A tryptophan near the start of a helix marks this site on the target, a VC1465 family Xer recombination activation factor from Rhodanobacteraceae. Beside it lies a leucine-rich surface, which the starting 64-residue minibinder covers with two helices joined by a long acidic loop. All structures and binding effects here are inferred by computation, not observed in experiments.

Target sequence: MTPKRSGKRCWYISPEGFRELRRSCPLSRQACAAYLGVSPNTVRCWEIGRSRMPWSAVRLLRLLRCGDLGALSDEWAGWTINRLGLHAPAGKTYRERDMRQWWLTCEQARLFREAYERREI

Starting binder: MSLKEFLLSMFADFVQETEEDFDENPEDFTDPDDPDDPDDPDDTSLAAHLRIIENAEKALLEMF

Here is the predicted structure of the unmutated complex.
Amino acid sequence: MTPKRSGKRCWYISPEGFRELRRSCPLSRQACAAYLGVSPNTVRCWEIGRSRMPWSAVRLLRLLRCGDLGALSDEWAGWTINRLGLHAPAGKTYRERDMRQWWLTCEQARLFREAYERREI
Amino acid sequence: MSLKEFLLSMFADFVQETEEDFDENPEDFTDPDDPDDPDDPDDTSLAAHLRIIENAEKALLEMF
């Protein structure tokens, strides 16, 4: 369920929710400010409810916390990315080497899956 | 493609989605009350969103 947007002073998530998200990364207020390109005072104002945070800030912290690509696009929900690679919902990890030959790997898998699924259904 | 190239494409899509959100729902974005104040407490303009996305992109790519 997506949050409602209604007017100038609505929060995308609660100020307390933003603080918990930042701490769960974990990020200090200063490190969070550096990541988002804002002042530490701006982050503080978001967390005490003095000002409304842009929803992009929330999504980018969720991305940093666990590599959740769903933070950037709903179509990628369940996918994660980190220094180990790109992790699919089914548990497969694609490393840098795999991705360099991505089109070939995907074509081979597609052809195999089509033949295999025809037999199993 | 590399992991960095993939992440860059995801950020480009996120920027496009944000710009489309602005076109469809401009009332959800607010200009700063005082554009000359660097600590304007209510700046959720499109420009503010794009600056935050750009900075986070640079920071994350340096981690990879």

Each candidate mutates the working design, the best binder so far. Residues given three-letter names are the target's unless marked as the binder's.

Q: Loop threonine 44 rests against Arg52 and Pro54. Does mutating it to isoleucine cost any binding?

A: Yes, predicted binding falls sharply, and no reliable pose emerges. This polar loop may tolerate a larger, greasier side chain poorly.

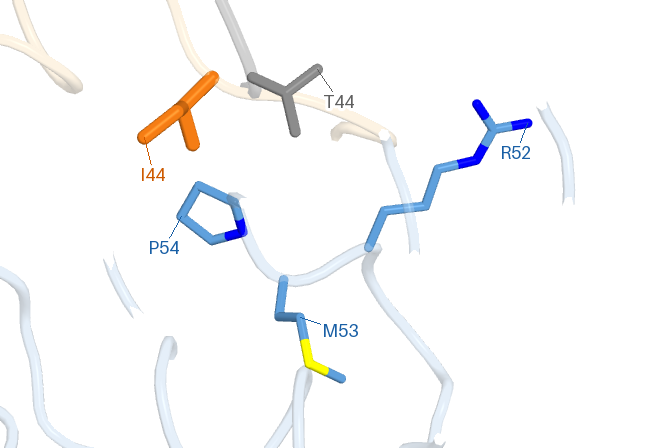
Threonine 44 (gray) to isoleucine (orange), with target Arg52, Met53 and Pro54 in blue. Throughout, dashed lines are the polar contacts of just the one model drawn; some don't hold up in repeat predictions, and the text doesn't count them.

Q: Phenylalanine 6 sits among Leu69, Trp76, Ile81, Leu86 and Met99, aspartate 21 grazes Trp55, and alanine 56 meets Tyr35 and Leu60. Judge phenylalanine 6 to aspartate, aspartate 21 to glutamate and alanine 56 to asparagine together: does binding drop?

A: Yes, steeply in the prediction. In a different pose, the glutamate hydrogen-bonds to the Trp55 and Ser56 backbone and the asparagine to Tyr35, while the new aspartate finds no stable partner. A charge probably suits that hydrophobic patch badly, though no mutation is isolated.

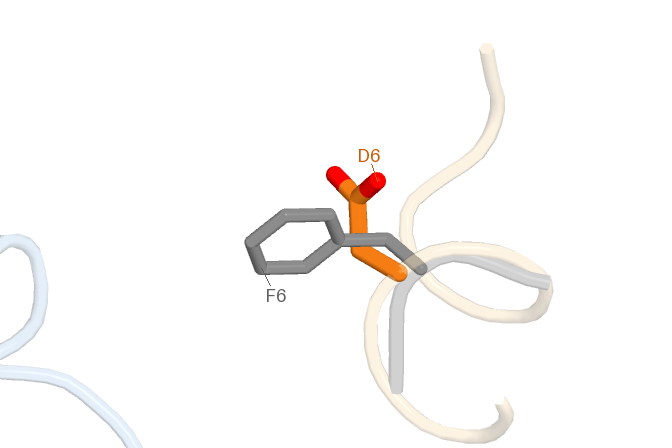
Phenylalanine 6 to aspartate, with the old binder overlaid on the new pose.

Q: Leucine 3 touches Ile81, Gly85 and Met99, while aspartate 39 hydrogen-bonds to Ser39 and the backbone of proline 41 to Ser51. Do leucine 3 to methionine, aspartate 39 to glutamate and proline 41 to methionine help or hurt?

A: They hurt predicted binding badly, leaving the pose uncertain. Losing proline may loosen the loop, but the three effects cannot be separated.

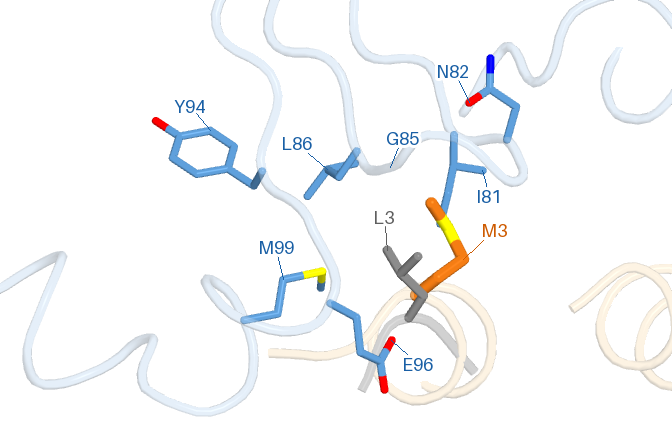
Leucine 3 to methionine, overlaid on the earlier pose near Ile81, Gly85 and Met99.

Q: Histidine 49, in the second helix, lies against Pro54, Trp55 and Ser56, hydrogen-bonding to the last. Does histidine 49 to tryptophan cost anything?

A: Yes, the computed loss is large, with no dependable placement. The double ring is probably too big here.

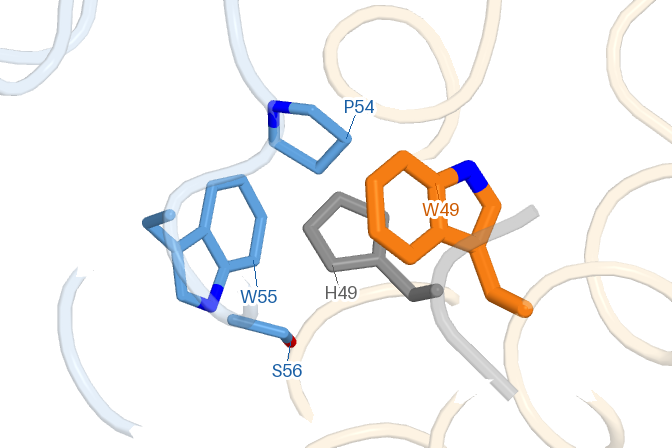
Histidine 49 to tryptophan, overlaid on the earlier pose beside Pro54, Trp55 and Ser56.

Q: Judge threonine 44 to methionine, back beside Arg52 and Pro54: does binding drop?

A: Yes, it is predicted to plunge, and the pose is unresolved. Since an unbranched chain fares like isoleucine, size or lost polarity seems a likelier cause than branching.

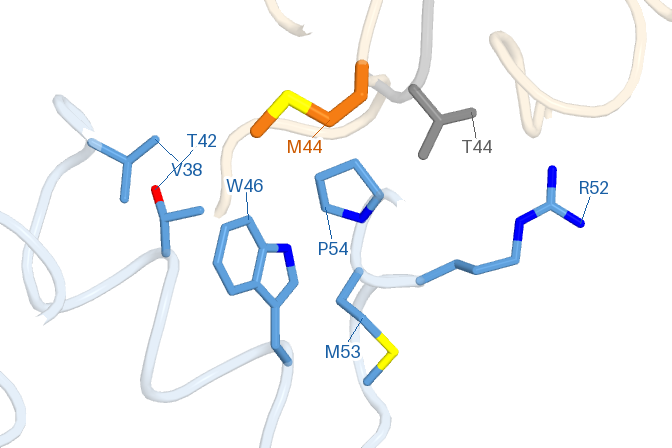
Threonine 44 to methionine, near Trp46, Arg52 and Pro54.

Q: Asparagine 55, in the second helix, hydrogen-bonds to the Ala34 and Tyr35 backbone and touches Leu36 and Gly37. Does mutating it to arginine help or hurt?

A: It hurts modelled binding greatly, giving no trustworthy pose. A short amide probably reaches that backbone in a way long arginine cannot.

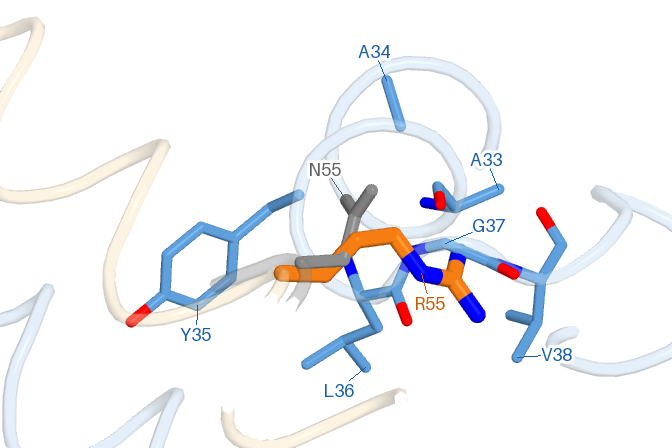
Asparagine 55 to arginine, overlaid on the earlier pose near Ala34, Tyr35 and Gly37.

Q: Along that helix, isoleucine 53 touches Ser56, leucine 60 meets Tyr35 and Leu63, and methionine 63 meets Leu64. Is there a cost to combining isoleucine 53 to glycine, leucine 60 to proline and methionine 63 to tryptophan?

A: Yes, a heavy predicted one, with no convincing complex. Glycine and proline both tend to destabilize helices, though the tryptophan may also contribute.

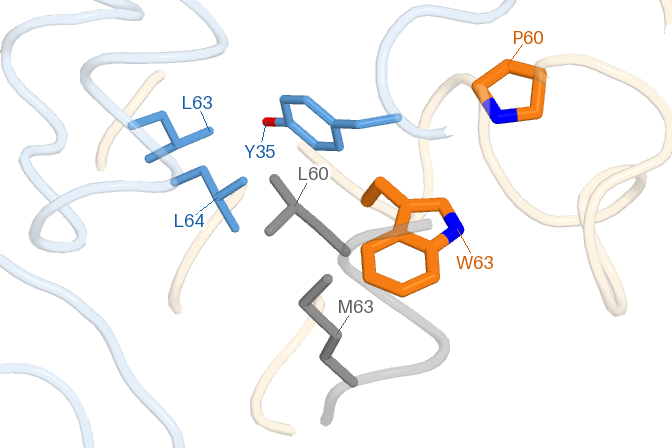
Methionine 63 to tryptophan and leucine 60 to proline, overlaid on the earlier pose by Tyr35, Leu63 and Leu64.

Q: Alanine 56 nestles against Tyr35 and Leu60, sharing a backbone hydrogen bond with Tyr35. Judge alanine 56 to leucine: does binding drop?

A: Yes, computed binding drops far, and the binder cannot be placed reliably. The helix probably runs too close to the target to admit leucine.

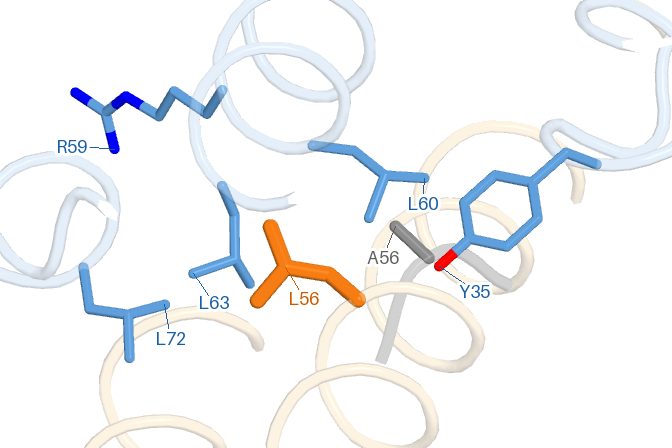
Alanine 56 to leucine, near Tyr35, Leu60 and Leu63.

Q: Threonine 18, in the first helix, only brushes Ser56. Does threonine 18 to valine help or hurt?

A: It helps predicted binding and enters the working design. Valine lies against Trp55, as binder Glu17 and Asp21 now do, although a few contacts elsewhere go. Swapping a hydroxyl for a methyl likely suits the indole ring without adding much bulk.

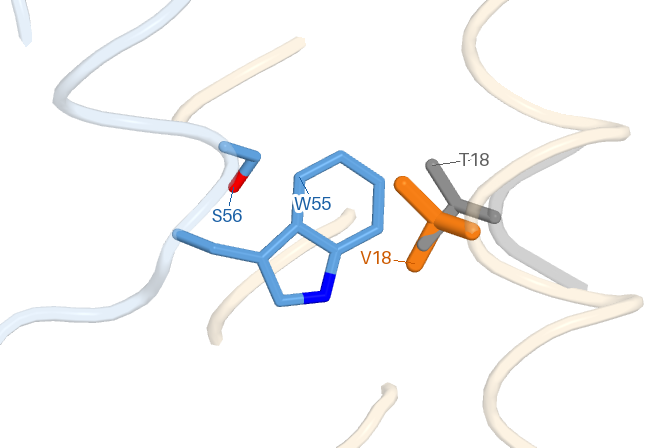
Threonine 18 to valine, beside Trp55 and Ser56.

Q: Isoleucine 52, in the second helix, fits among Leu36, Pro54, Ser56, Ala57 and Leu60. Does mutating it to threonine cost any binding?

A: Yes, a great deal in the prediction. Threonine hydrogen-bonds to the Leu36 backbone but touches only Leu36 and Leu60, and the pose shifts. The new bond apparently cannot replace hydrophobic filling.

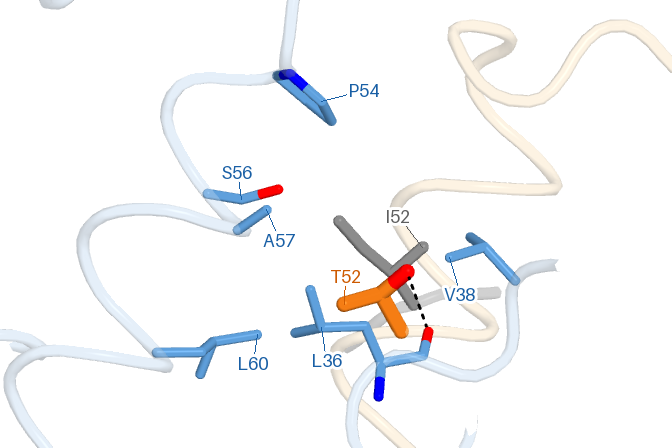
Isoleucine 52 to threonine, among Leu36, Pro54, Ala57 and Leu60.

Q: Histidine 49 still touches Pro54 and Trp55 and bonds to Ser56. Judge histidine 49 to asparagine: does binding drop?

A: Yes, modelled binding is far weaker. Asparagine bonds to both the side chain and backbone of Ser56 but leaves Pro54 and Trp55, and binder Met1 loses its backbone bonds. Taken with the tryptophan candidate, this suggests that a small ring fits best.

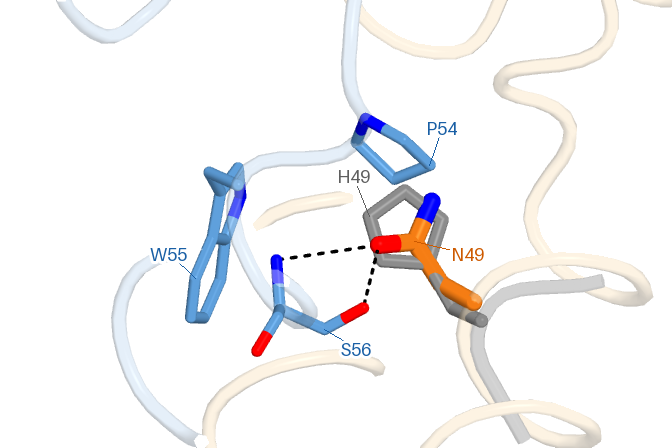
Histidine 49 to asparagine, beside Pro54, Trp55 and Ser56.

Q: Leucine 60 contacts Tyr35 and Leu63. Does leucine 60 to phenylalanine help or hurt?

A: It helps computed binding and is carried forward. The ring gives up Tyr35 but spans Leu63, Leu64 and Ile81, and binder Leu7 also reaches Ile81. This hydrophobic patch seems to have room for a broader side chain.

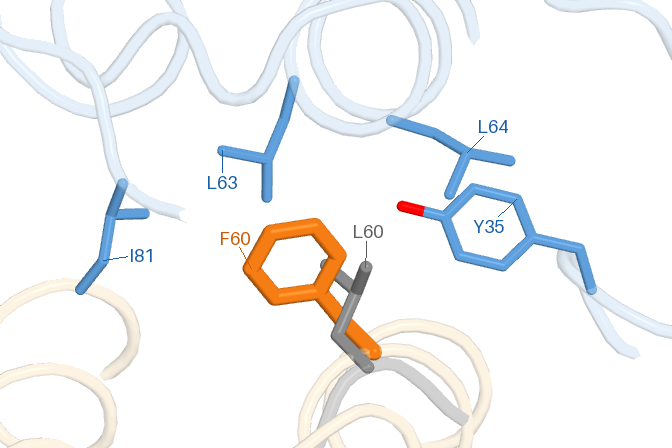
Leucine 60 to phenylalanine, with Tyr35, Leu63, Leu64 and Ile81.

Q: Loop proline 41 now rests on Thr42 and Cys45. Does mutating it to leucine cost anything?

A: No, predicted binding roughly holds, and the working design keeps proline. Leucine only skims Ser51, while binder Asp42 settles against Ser51 and Arg52, perhaps compensating.

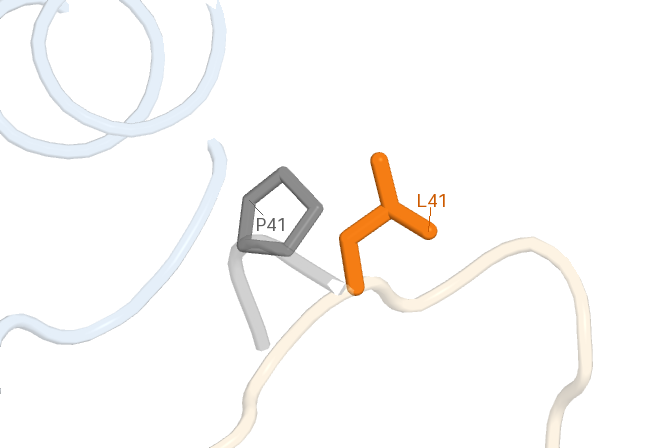
Proline 41 to leucine, with the old binder overlaid on the new pose.

Q: Threonine 44 now bonds to Arg52 and touches Pro54, asparagine 55 bonds to Ala34 and Tyr35, and alanine 56 meets Tyr35 and Leu60. Judge threonine 44 to methionine, asparagine 55 to lysine and alanine 56 to valine together: does binding drop?

A: Yes, the predicted drop is large. Methionine touches Trp46 and Pro54, lysine only Gly37, and valine Tyr35, Leu36 and Leu60. All three positions lose their hydrogen bonds to the target, a plausible cause that singles out none of them.

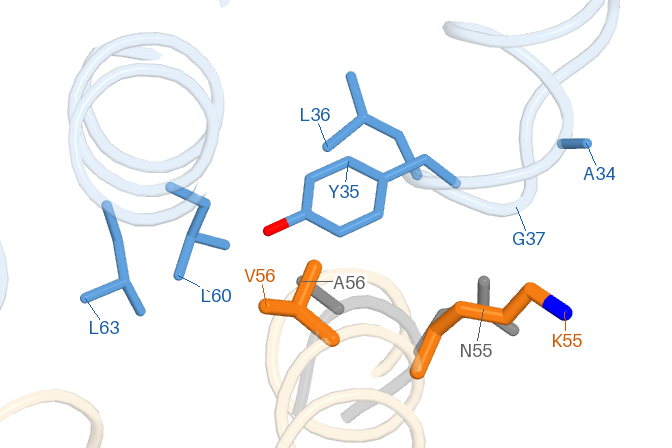
Asparagine 55 to lysine and alanine 56 to valine, near Ala34, Tyr35, Gly37 and Leu60.

Q: Leucine 3 touches Ile81, Gly85 and Met99, its backbone bonding to Glu96. In the loop, the backbone of aspartate 28 bonds to Arg52, and aspartate 42 bonds to Ser51. Do leucine 3 to methionine, aspartate 28 to asparagine and aspartate 42 to proline help or hurt?

A: They help modelled binding, and all three are kept. Methionine adds packing against Glu96, asparagine grazes Lys8 and Arg52, and proline has no lasting contact. Binder Glu27, Thr30 and Asp31 gain hydrogen bonds with Arg52. A stiffer, less acidic loop may settle better, but no single mutation can take the credit.

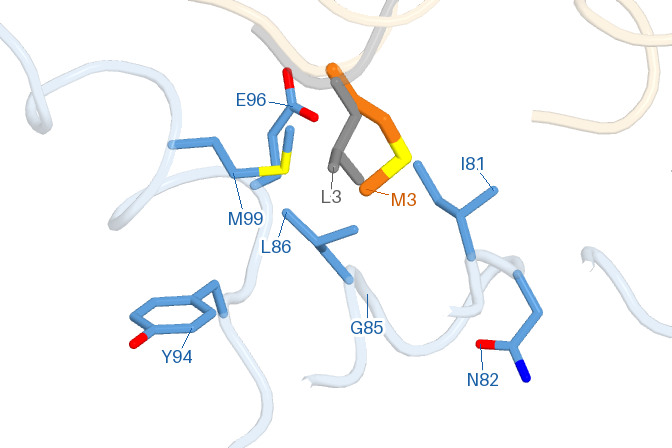
Leucine 3 to methionine, among Ile81, Gly85, Glu96 and Met99.

Q: Alanine 59, in the second helix, leans on Tyr35. Does alanine 59 to glutamine cost any binding?

A: No, computed binding is about level, and alanine stays. Glutamine also touches Tyr35, with its extra length perhaps facing solvent.

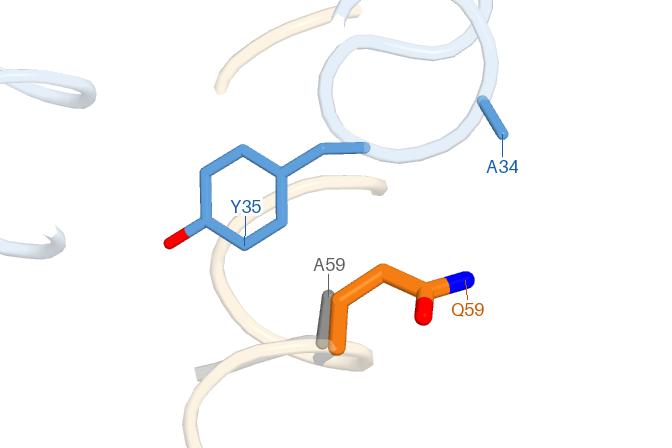
Alanine 59 to glutamine, beside Ala34 and Tyr35.

The best design combines leucine 3 to methionine, threonine 18 to valine, aspartate 28 to asparagine, aspartate 42 to proline and leucine 60 to phenylalanine. It is predicted to bind far better than the start, with a confidently modelled interface.

Final binder: MSMKEFLLSMFADFVQEVEEDFDENPENFTDPDDPDDPDDPPDTSLAAHLRIIENAEKAFLEMF

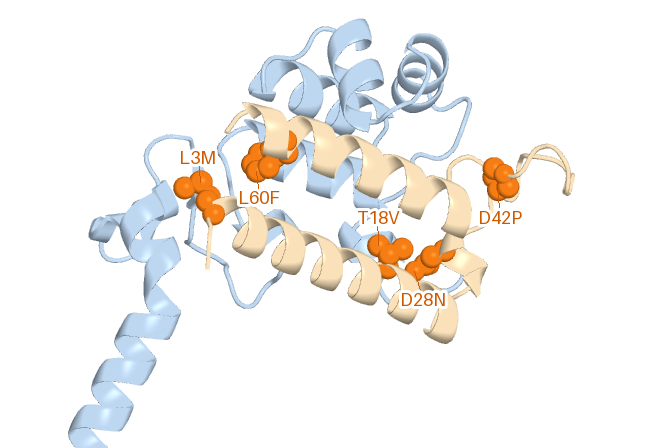
The final complex, with the target pale blue, the binder pale orange and the changed side chains as orange spheres.

The predictions favor a broad hydrophobic face. On the first helix, binder Met3, Phe6, Leu7, Met10, Phe11 and Phe14 cover the target surface that includes Leu60, Leu72, Trp76, Ile81 and Met99, while a small nonpolar residue at binder position 18 meets Trp55. On the second helix, they favor histidine at 49 for both packing and hydrogen bonding, hydrophobic isoleucine at 52, a short amide at 55 for the target's backbone, tiny alanine at 56 and an aromatic ring at 60.

Binder positions 41 and 59 appear more forgiving. The predictions argue against large hydrophobic residues at 44, resizing 49, polarity at 52, long basic side chains at 55 and bulk at 56. Less certainly, since the evidence comes from combined mutations, they also disfavor charge at 6 and helix-breaking residues in the second helix.